The target is a starch-binding module 26 domain-containing protein from Candidatus Competibacteraceae.

Target sequence: MFSMVDLTVYFKKPIDWANVLYIHFWDTRPHAPIIDWPGVLMTEQKNHWFAYRFMGVTSTRLLFHDGHGRQTSDLQRDHPGWYTLDGGWFDQNPDDAPSAVEAEA

Starting binder sequence: NVSSFFSSPEAREALEEARSRASNAARQLRWLLGQLMIAIAESPSPELIRAFLRVKRIYREVLEIARELRAQ

Predicted complex (target, then binder):
């Protein structure tokens, strides 16, 4: 039996970006609605992570931007993920892993 | 879309180039929309707002074309 899982993506806002983030997306599946620029405001969470939850979406193309000229490349995702500019996609929050803290140092 | 898959190597390469160019155009339009938002926020004018709305419509069309080309 299939269960529909929501797709949630996270982006760690770089320190030099504005304080509000948008997600813009296209070519979503199974349905691809037209989303007007600038897309949708993301929800701020802890440690400069921002989140967006897609309802009933299994995959999408997307980008993150701050509405002030800072913007990621075109991305794609088909499962939950945490994105950073420097490290790309992670399948779990990289701030929760001990090696991420040590690598930072 | 069956008829397009038995074409020459030159035709296949042209289709791949068209896909790349359409995707590239969509990316450039997303950048342009971002810059127009900055310009409007700094100094709003009816002319800039109209240009922004026109670019939004063009972007939608280009994004649909890119999707159609990928479906070939």
């Amino acid at each position: 039996m299939f269960s529909m899982v929501d797709l949630t993506v996270y982006f760690k806002k770089p320190i030099d970006w504005a304080n509000v983030l948008y997600i813009h997306f296209w070519d979503t599946r199974p349905h691809a609605p037209i989303i007007d620029w600038p897309g949708v405001l993301m929800t701020e969470q802890k440690n400069h992570w921002f989140a967006y939850r897609f309802m009933g979406v299994t995959s999408t193309r997307l980008l993150f931007h701050d509405g002030h000229g800072r913007q990621t490349s075109d991305l794609q995702r088909d499962h939950p993920g945490w994105y950073t500019l420097d490290g790309g996609w992670f399948d779990q929050n990289p701030d929760d892993a001990p090696s991420a803290v040590e690598a930072e140092a | 879309n069956v008829s397009s898959f038995f074409s020459s190597p030159e035709a296949r390469e042209a289709l791949e180039e068209a896909r790349s160019r359409a995707s590239n155009a969509a990316r450039q339009l997303r950048w342009l929309l971002g810059q127009l938002m900055i310009a409007i926020a700094e100094s709003p004018s009816p002319e800039l707002i109209r240009a922004f709305l026109r670019v939004k419509r063009i972007y939608r069309e280009v994004l649909e074309i890119a999707r159609e080309l990928r479906a070939q």

Every structure and binding effect described here is computed, and none has been measured.

The first candidate is K56D, at a binder lysine that hydrogen-bonds to the backbone of the target's W37. The replacement is predicted to weaken binding greatly, and no reliable complex emerges. Aspartate is short, cannot donate that hydrogen bond and would bring negative charge near the target's D36, any of which could explain the loss.

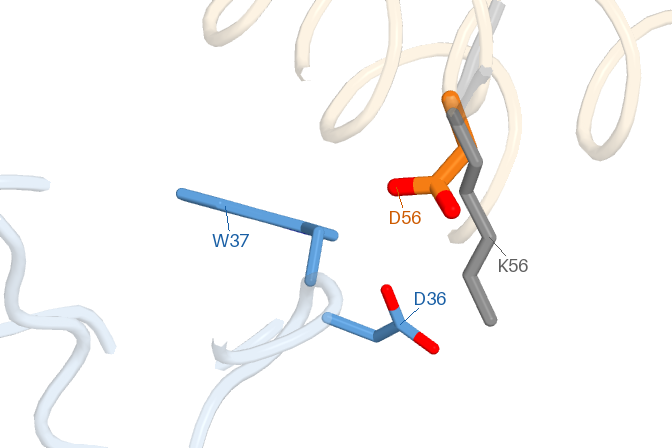
K56D laid onto the parent's pose beside the target's D36 and W37, with the old side chain gray, the new one orange and target residues blue. These views use one predicted model apiece and draw its polar contacts as dashes; the text goes by what most predictions agree on, which may be fewer bonds.

R30L replaces an arginine that lies against the target's W26 and W37 and forms a salt bridge with its D74. This is computed to be unfavorable, with the binder's placement left uncertain. Leucine keeps some hydrophobic surface, but the site probably needs arginine's reach and charge too.

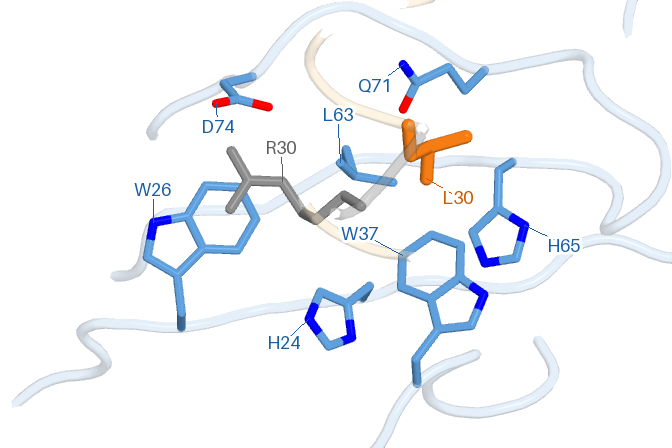
R30L with the target's H24, W26, W37, L63, H65, Q71 and D74.

I38V trims a methyl group from a side chain resting on the target's H68. It is predicted to strengthen binding substantially, and this candidate becomes the parent, the design on which further replacements are made. Valine still touches H68, and the binder's M37 now reaches the target's G67. The smaller side chain may let the helix settle closer to this loop.

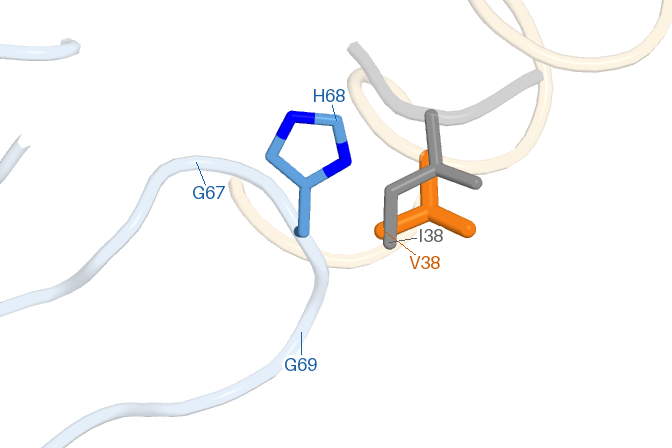
I38V beside the target's G67, H68 and G69.

The binder's L63 sits against the target's W26, and L63R puts a longer, charged residue there. Predicted binding is essentially unchanged, so the parent stays. Arginine keeps the W26 contact and adds a hydrogen bond to the backbone of the target's I35. The cost of drawing a charged group out of water may cancel that gain.

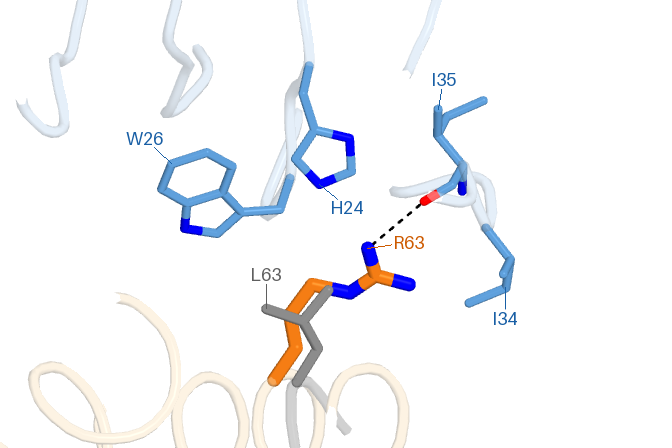
L63R with the target's H24, W26, I34 and I35.

L33W enlarges a leucine that touches the target's W37. The computed effect is strongly unfavorable, and the binder finds no dependable position. A second tryptophan is probably too bulky for the space beside W37.

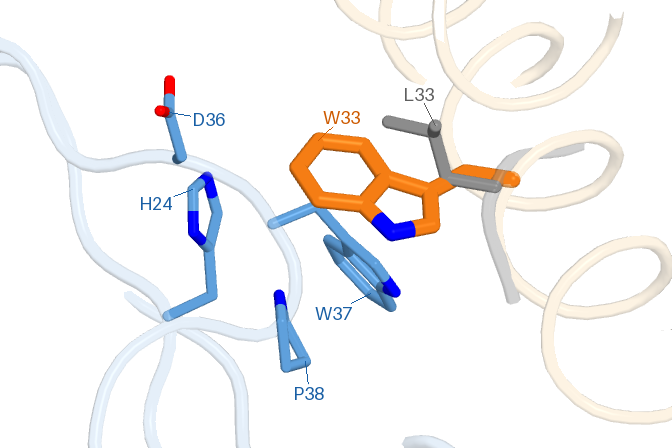
L33W laid onto the parent's pose, with the target's H24, D36, W37 and P38.

K56H returns to the lysine that bonds to the backbone of the target's W37. Binding is predicted to weaken sharply. Histidine keeps the hydrogen bond and touches the target's D36 and W37, but the binder's M37 loses the target's G67, and its Y59 stops packing against the target's H24. A shorter, mostly neutral donor may make this bond only by shifting the rest of the binder.

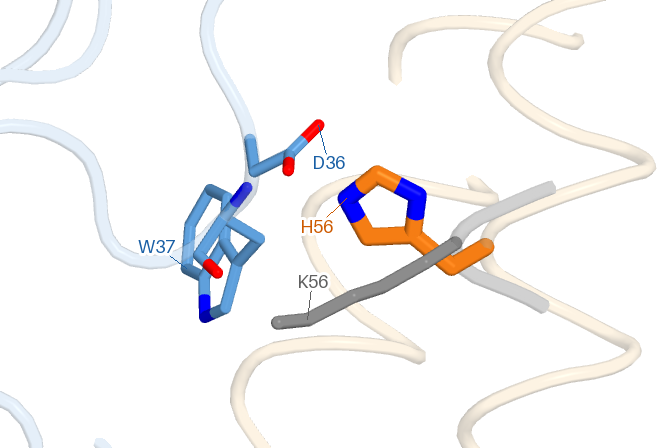
K56H next to the target's D36 and W37.

With L33V, the leucine against the target's W37 becomes smaller and branched near the backbone. This is computed to be highly unfavorable. Valine still reaches W37, but the binder's F52 no longer does. Since both larger and smaller residues fare badly, leucine's particular shape seems to organize the packing here.

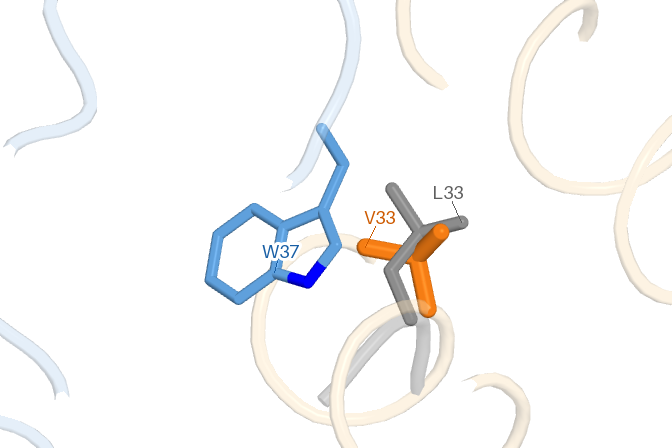
L33V beside the target's W37.

L33E+F52L changes two binder residues that both contact the target's W37. The pair is predicted to weaken binding severely and yields no trustworthy pose. Placing a charge against the tryptophan and removing an aromatic neighbor are both plausible causes, and this candidate cannot separate them.

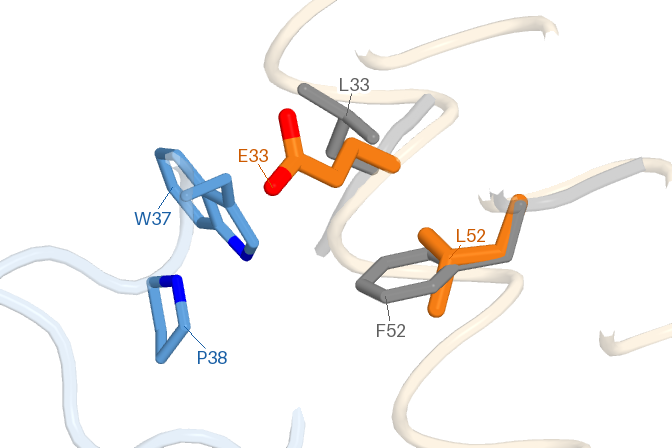
L33E+F52L laid onto the parent's pose, with the target's W37 and P38.

In F52L+K56L, leucines replace the phenylalanine against the target's W37 and the lysine bonded to its backbone. The result is computed to be very unfavorable, again without a well-defined complex. Leucine offers neither a ring nor a side-chain hydrogen-bond donor, so hydrophobicity alone appears insufficient for this pair of positions.

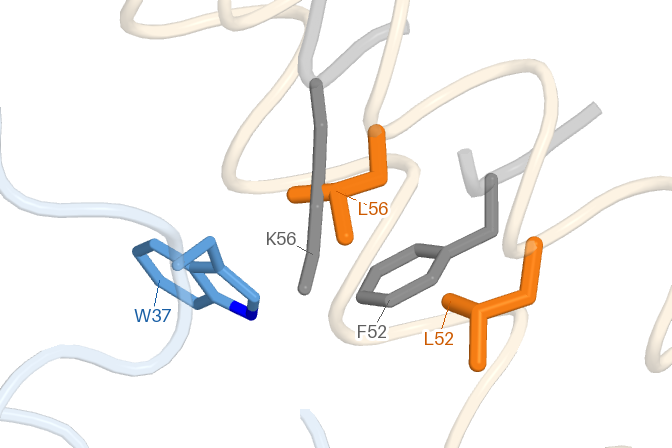
F52L+K56L around the target's W37.

L33V+F52N shrinks two side chains that pack against the target's W37, making one of them polar. A large weakening of binding is predicted, and the pose is uncertain. L33V was already costly alone, so this says little about asparagine except that it offers no rescue.

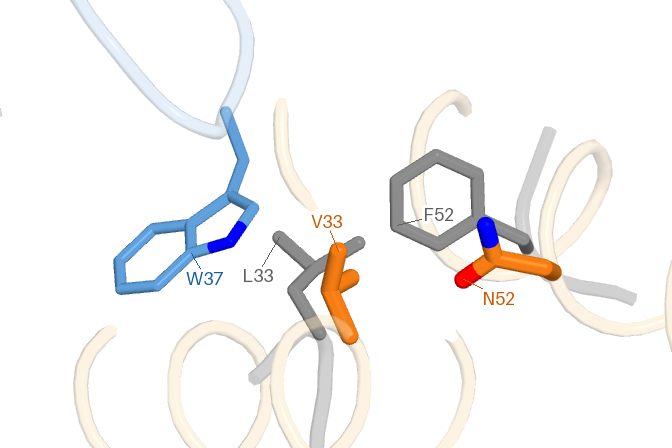
L33V+F52N near the target's W37.

The binder's R27, which in the current parent touches the target's D74 and forms a salt bridge with it, changes in R27V. This is predicted to weaken binding. Valine only grazes D74, and the lost charge pairing is the likely reason. As with R30L, the area around this aspartate seems to prefer a long, positive side chain.

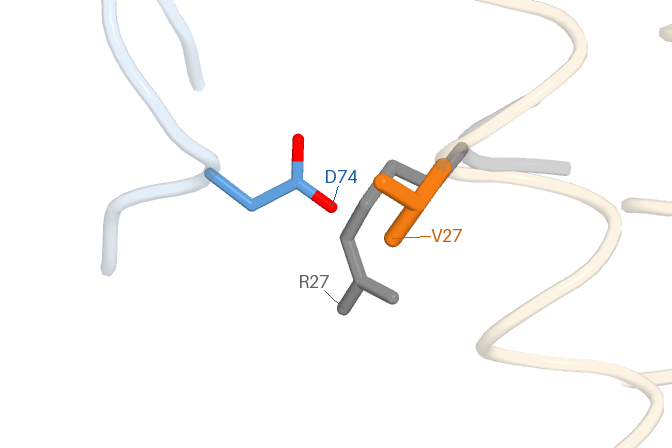
R27V beside the target's D74.

F52Y+E64I adds a hydroxyl to the ring against the target's W37 and replaces a glutamate that only brushes the target's I34. Together they are computed to be strongly favorable, and the candidate becomes the parent. Y52 keeps the W37 contact, while I64 packs against I34. The binder's L63 and R67 also gain contact with I34, and its Y59 with W37. A hydrophobic cluster forming around I34 is an appealing explanation, although neither replacement is tested alone.

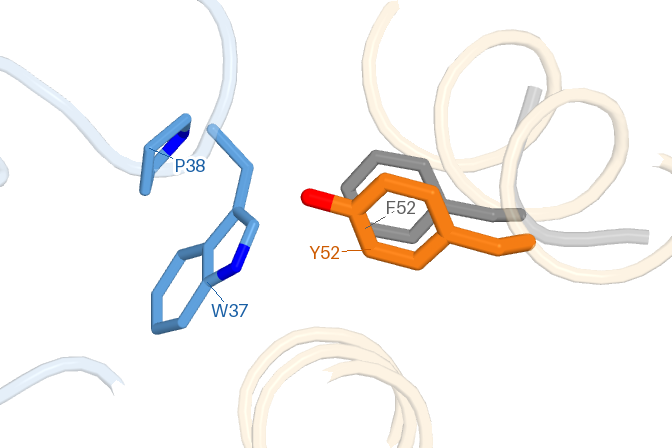
F52Y with the target's W37 and P38.

Y52V+R67S alters that tyrosine on the target's W37, along with an arginine that lies against the target's A32 and I34 and hydrogen-bonds to the A32 backbone. The combination is predicted to weaken binding. V52 has no lasting contact with the target, and S67 scarcely reaches the target's D27. The binder's Y59 also loses W37, and its L63 loses I34. Both new side chains appear too short, though their shares of the loss are unknown.

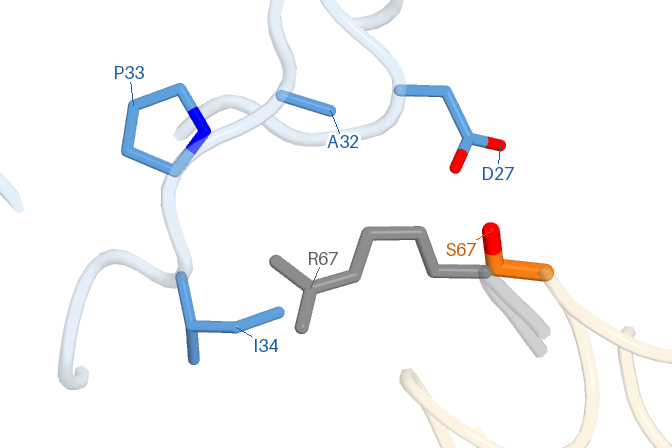
R67S with the target's D27, A32, P33 and I34.

L32E+V38G replaces a leucine that has no consistent target contact and the valine resting on the target's H68. This pair is predicted to strengthen binding and is carried forward as the parent. E32 also stays clear of the target, and G38 only skims the target's G67, H68 and G69.

The gains lie elsewhere: the binder's Q35 hydrogen-bonds to the backbone of the target's G69, R30 gains a backbone hydrogen bond with the target's Q71, and M37 meets the target's Y22 while giving up W37. As with I38V, less bulk at position 38 may allow a closer approach to the loop, but a contribution from E32 cannot be excluded.

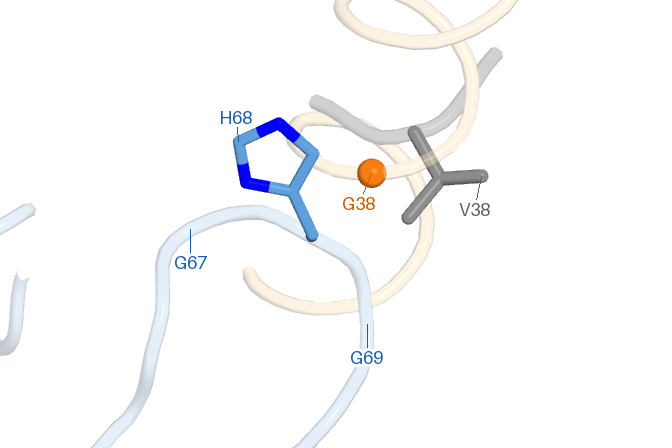
V38G beside the target's G67, H68 and G69.

L33F+R60E changes the leucine on the target's W37 and an arginine that touches the target's I34 and D36, forming a salt bridge with the latter. The computed outcome is heavily unfavorable. F33 still contacts W37, but E60 puts negative charge close to D36. The binder's K56 loses its hydrogen bond, Y59 comes off W37 and I64 comes off I34. Repulsion is a likely contributor, and crowding at position 33 may be another.

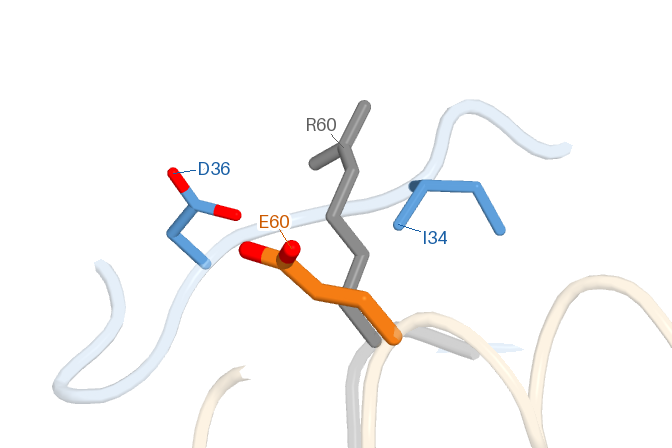
R60E with the target's I34 and D36.

M37Y+Y59F replaces a methionine that contacts the target's Y22, P38 and G67, and a tyrosine that hydrogen-bonds to the target's H24 while touching H24 and W37. Binding is predicted to weaken. The binder's Y37 trades Y22 for W37, and F59 retains only the packing against H24. R30 also loses its backbone bond with the target's Q71. Y52 gains a hydrogen bond to the W37 backbone and K56 touches the target's D36, but these apparently do not compensate. The missing hydroxyl at 59, the stiffer side chain at 37, or both could be responsible.

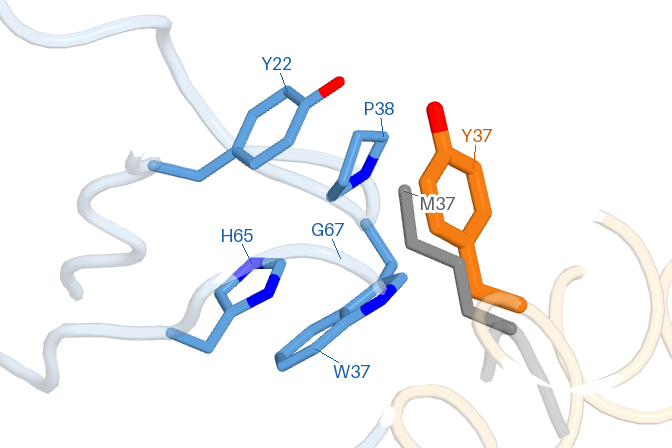
M37Y with the target's Y22, W37, P38, H65 and G67.

K56R swaps the lysine bonded to the backbone of the target's W37 for another basic residue. It is computed to be about neutral, and the parent is kept. Arginine preserves the hydrogen bond and also packs against W37. Set against aspartate and histidine, this suggests that the position wants a long, positively charged donor.

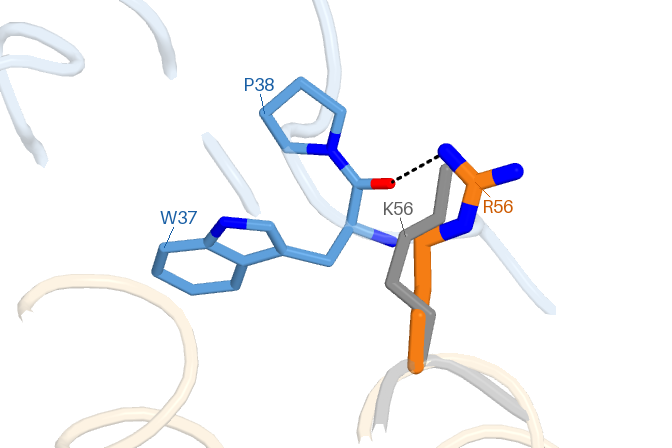
K56R beside the target's W37 and P38.

The best design overall is the L32E+V38G candidate, which differs from the start by L32E+I38G+F52Y+E64I. It has a confidently modelled interface and is predicted to bind far more strongly than the starting binder.

Final binder sequence: NVSSFFSSPEAREALEEARSRASNAARQLRWELGQLMGAIAESPSPELIRAYLRVKRIYREVLIIARELRAQ

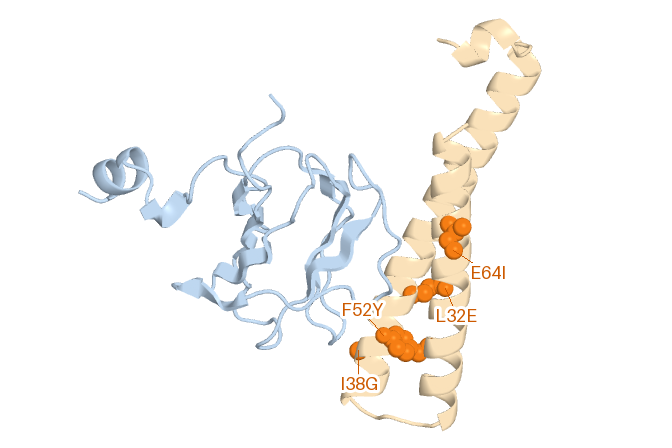
The final complex, with the target pale blue, the binder pale orange and the side chains that differ from the start shown as orange spheres.

The predictions favor a binder that fits closely around the target's W37, with leucine at 33, an aromatic ring at 52 and lysine or arginine at 56 to bond to the backbone. They also favor arginines at 27 and 30 facing the target's D74. Paired replacements suggest, less directly, keeping arginine at 60 for the target's D36, tyrosine at 59 for its H24, and a flexible methionine at 37.

Around the target's I34, the favored arrangement is isoleucine at binder position 64, supported by L63 and R67, although 63 also tolerated arginine in an earlier parent. Opposite the target's G67–G69 loop, the models prefer a small residue at 38. They argue against resizing the binder's L33, shortening the basic side chains that reach the target, and placing acidic residues near the target's D36.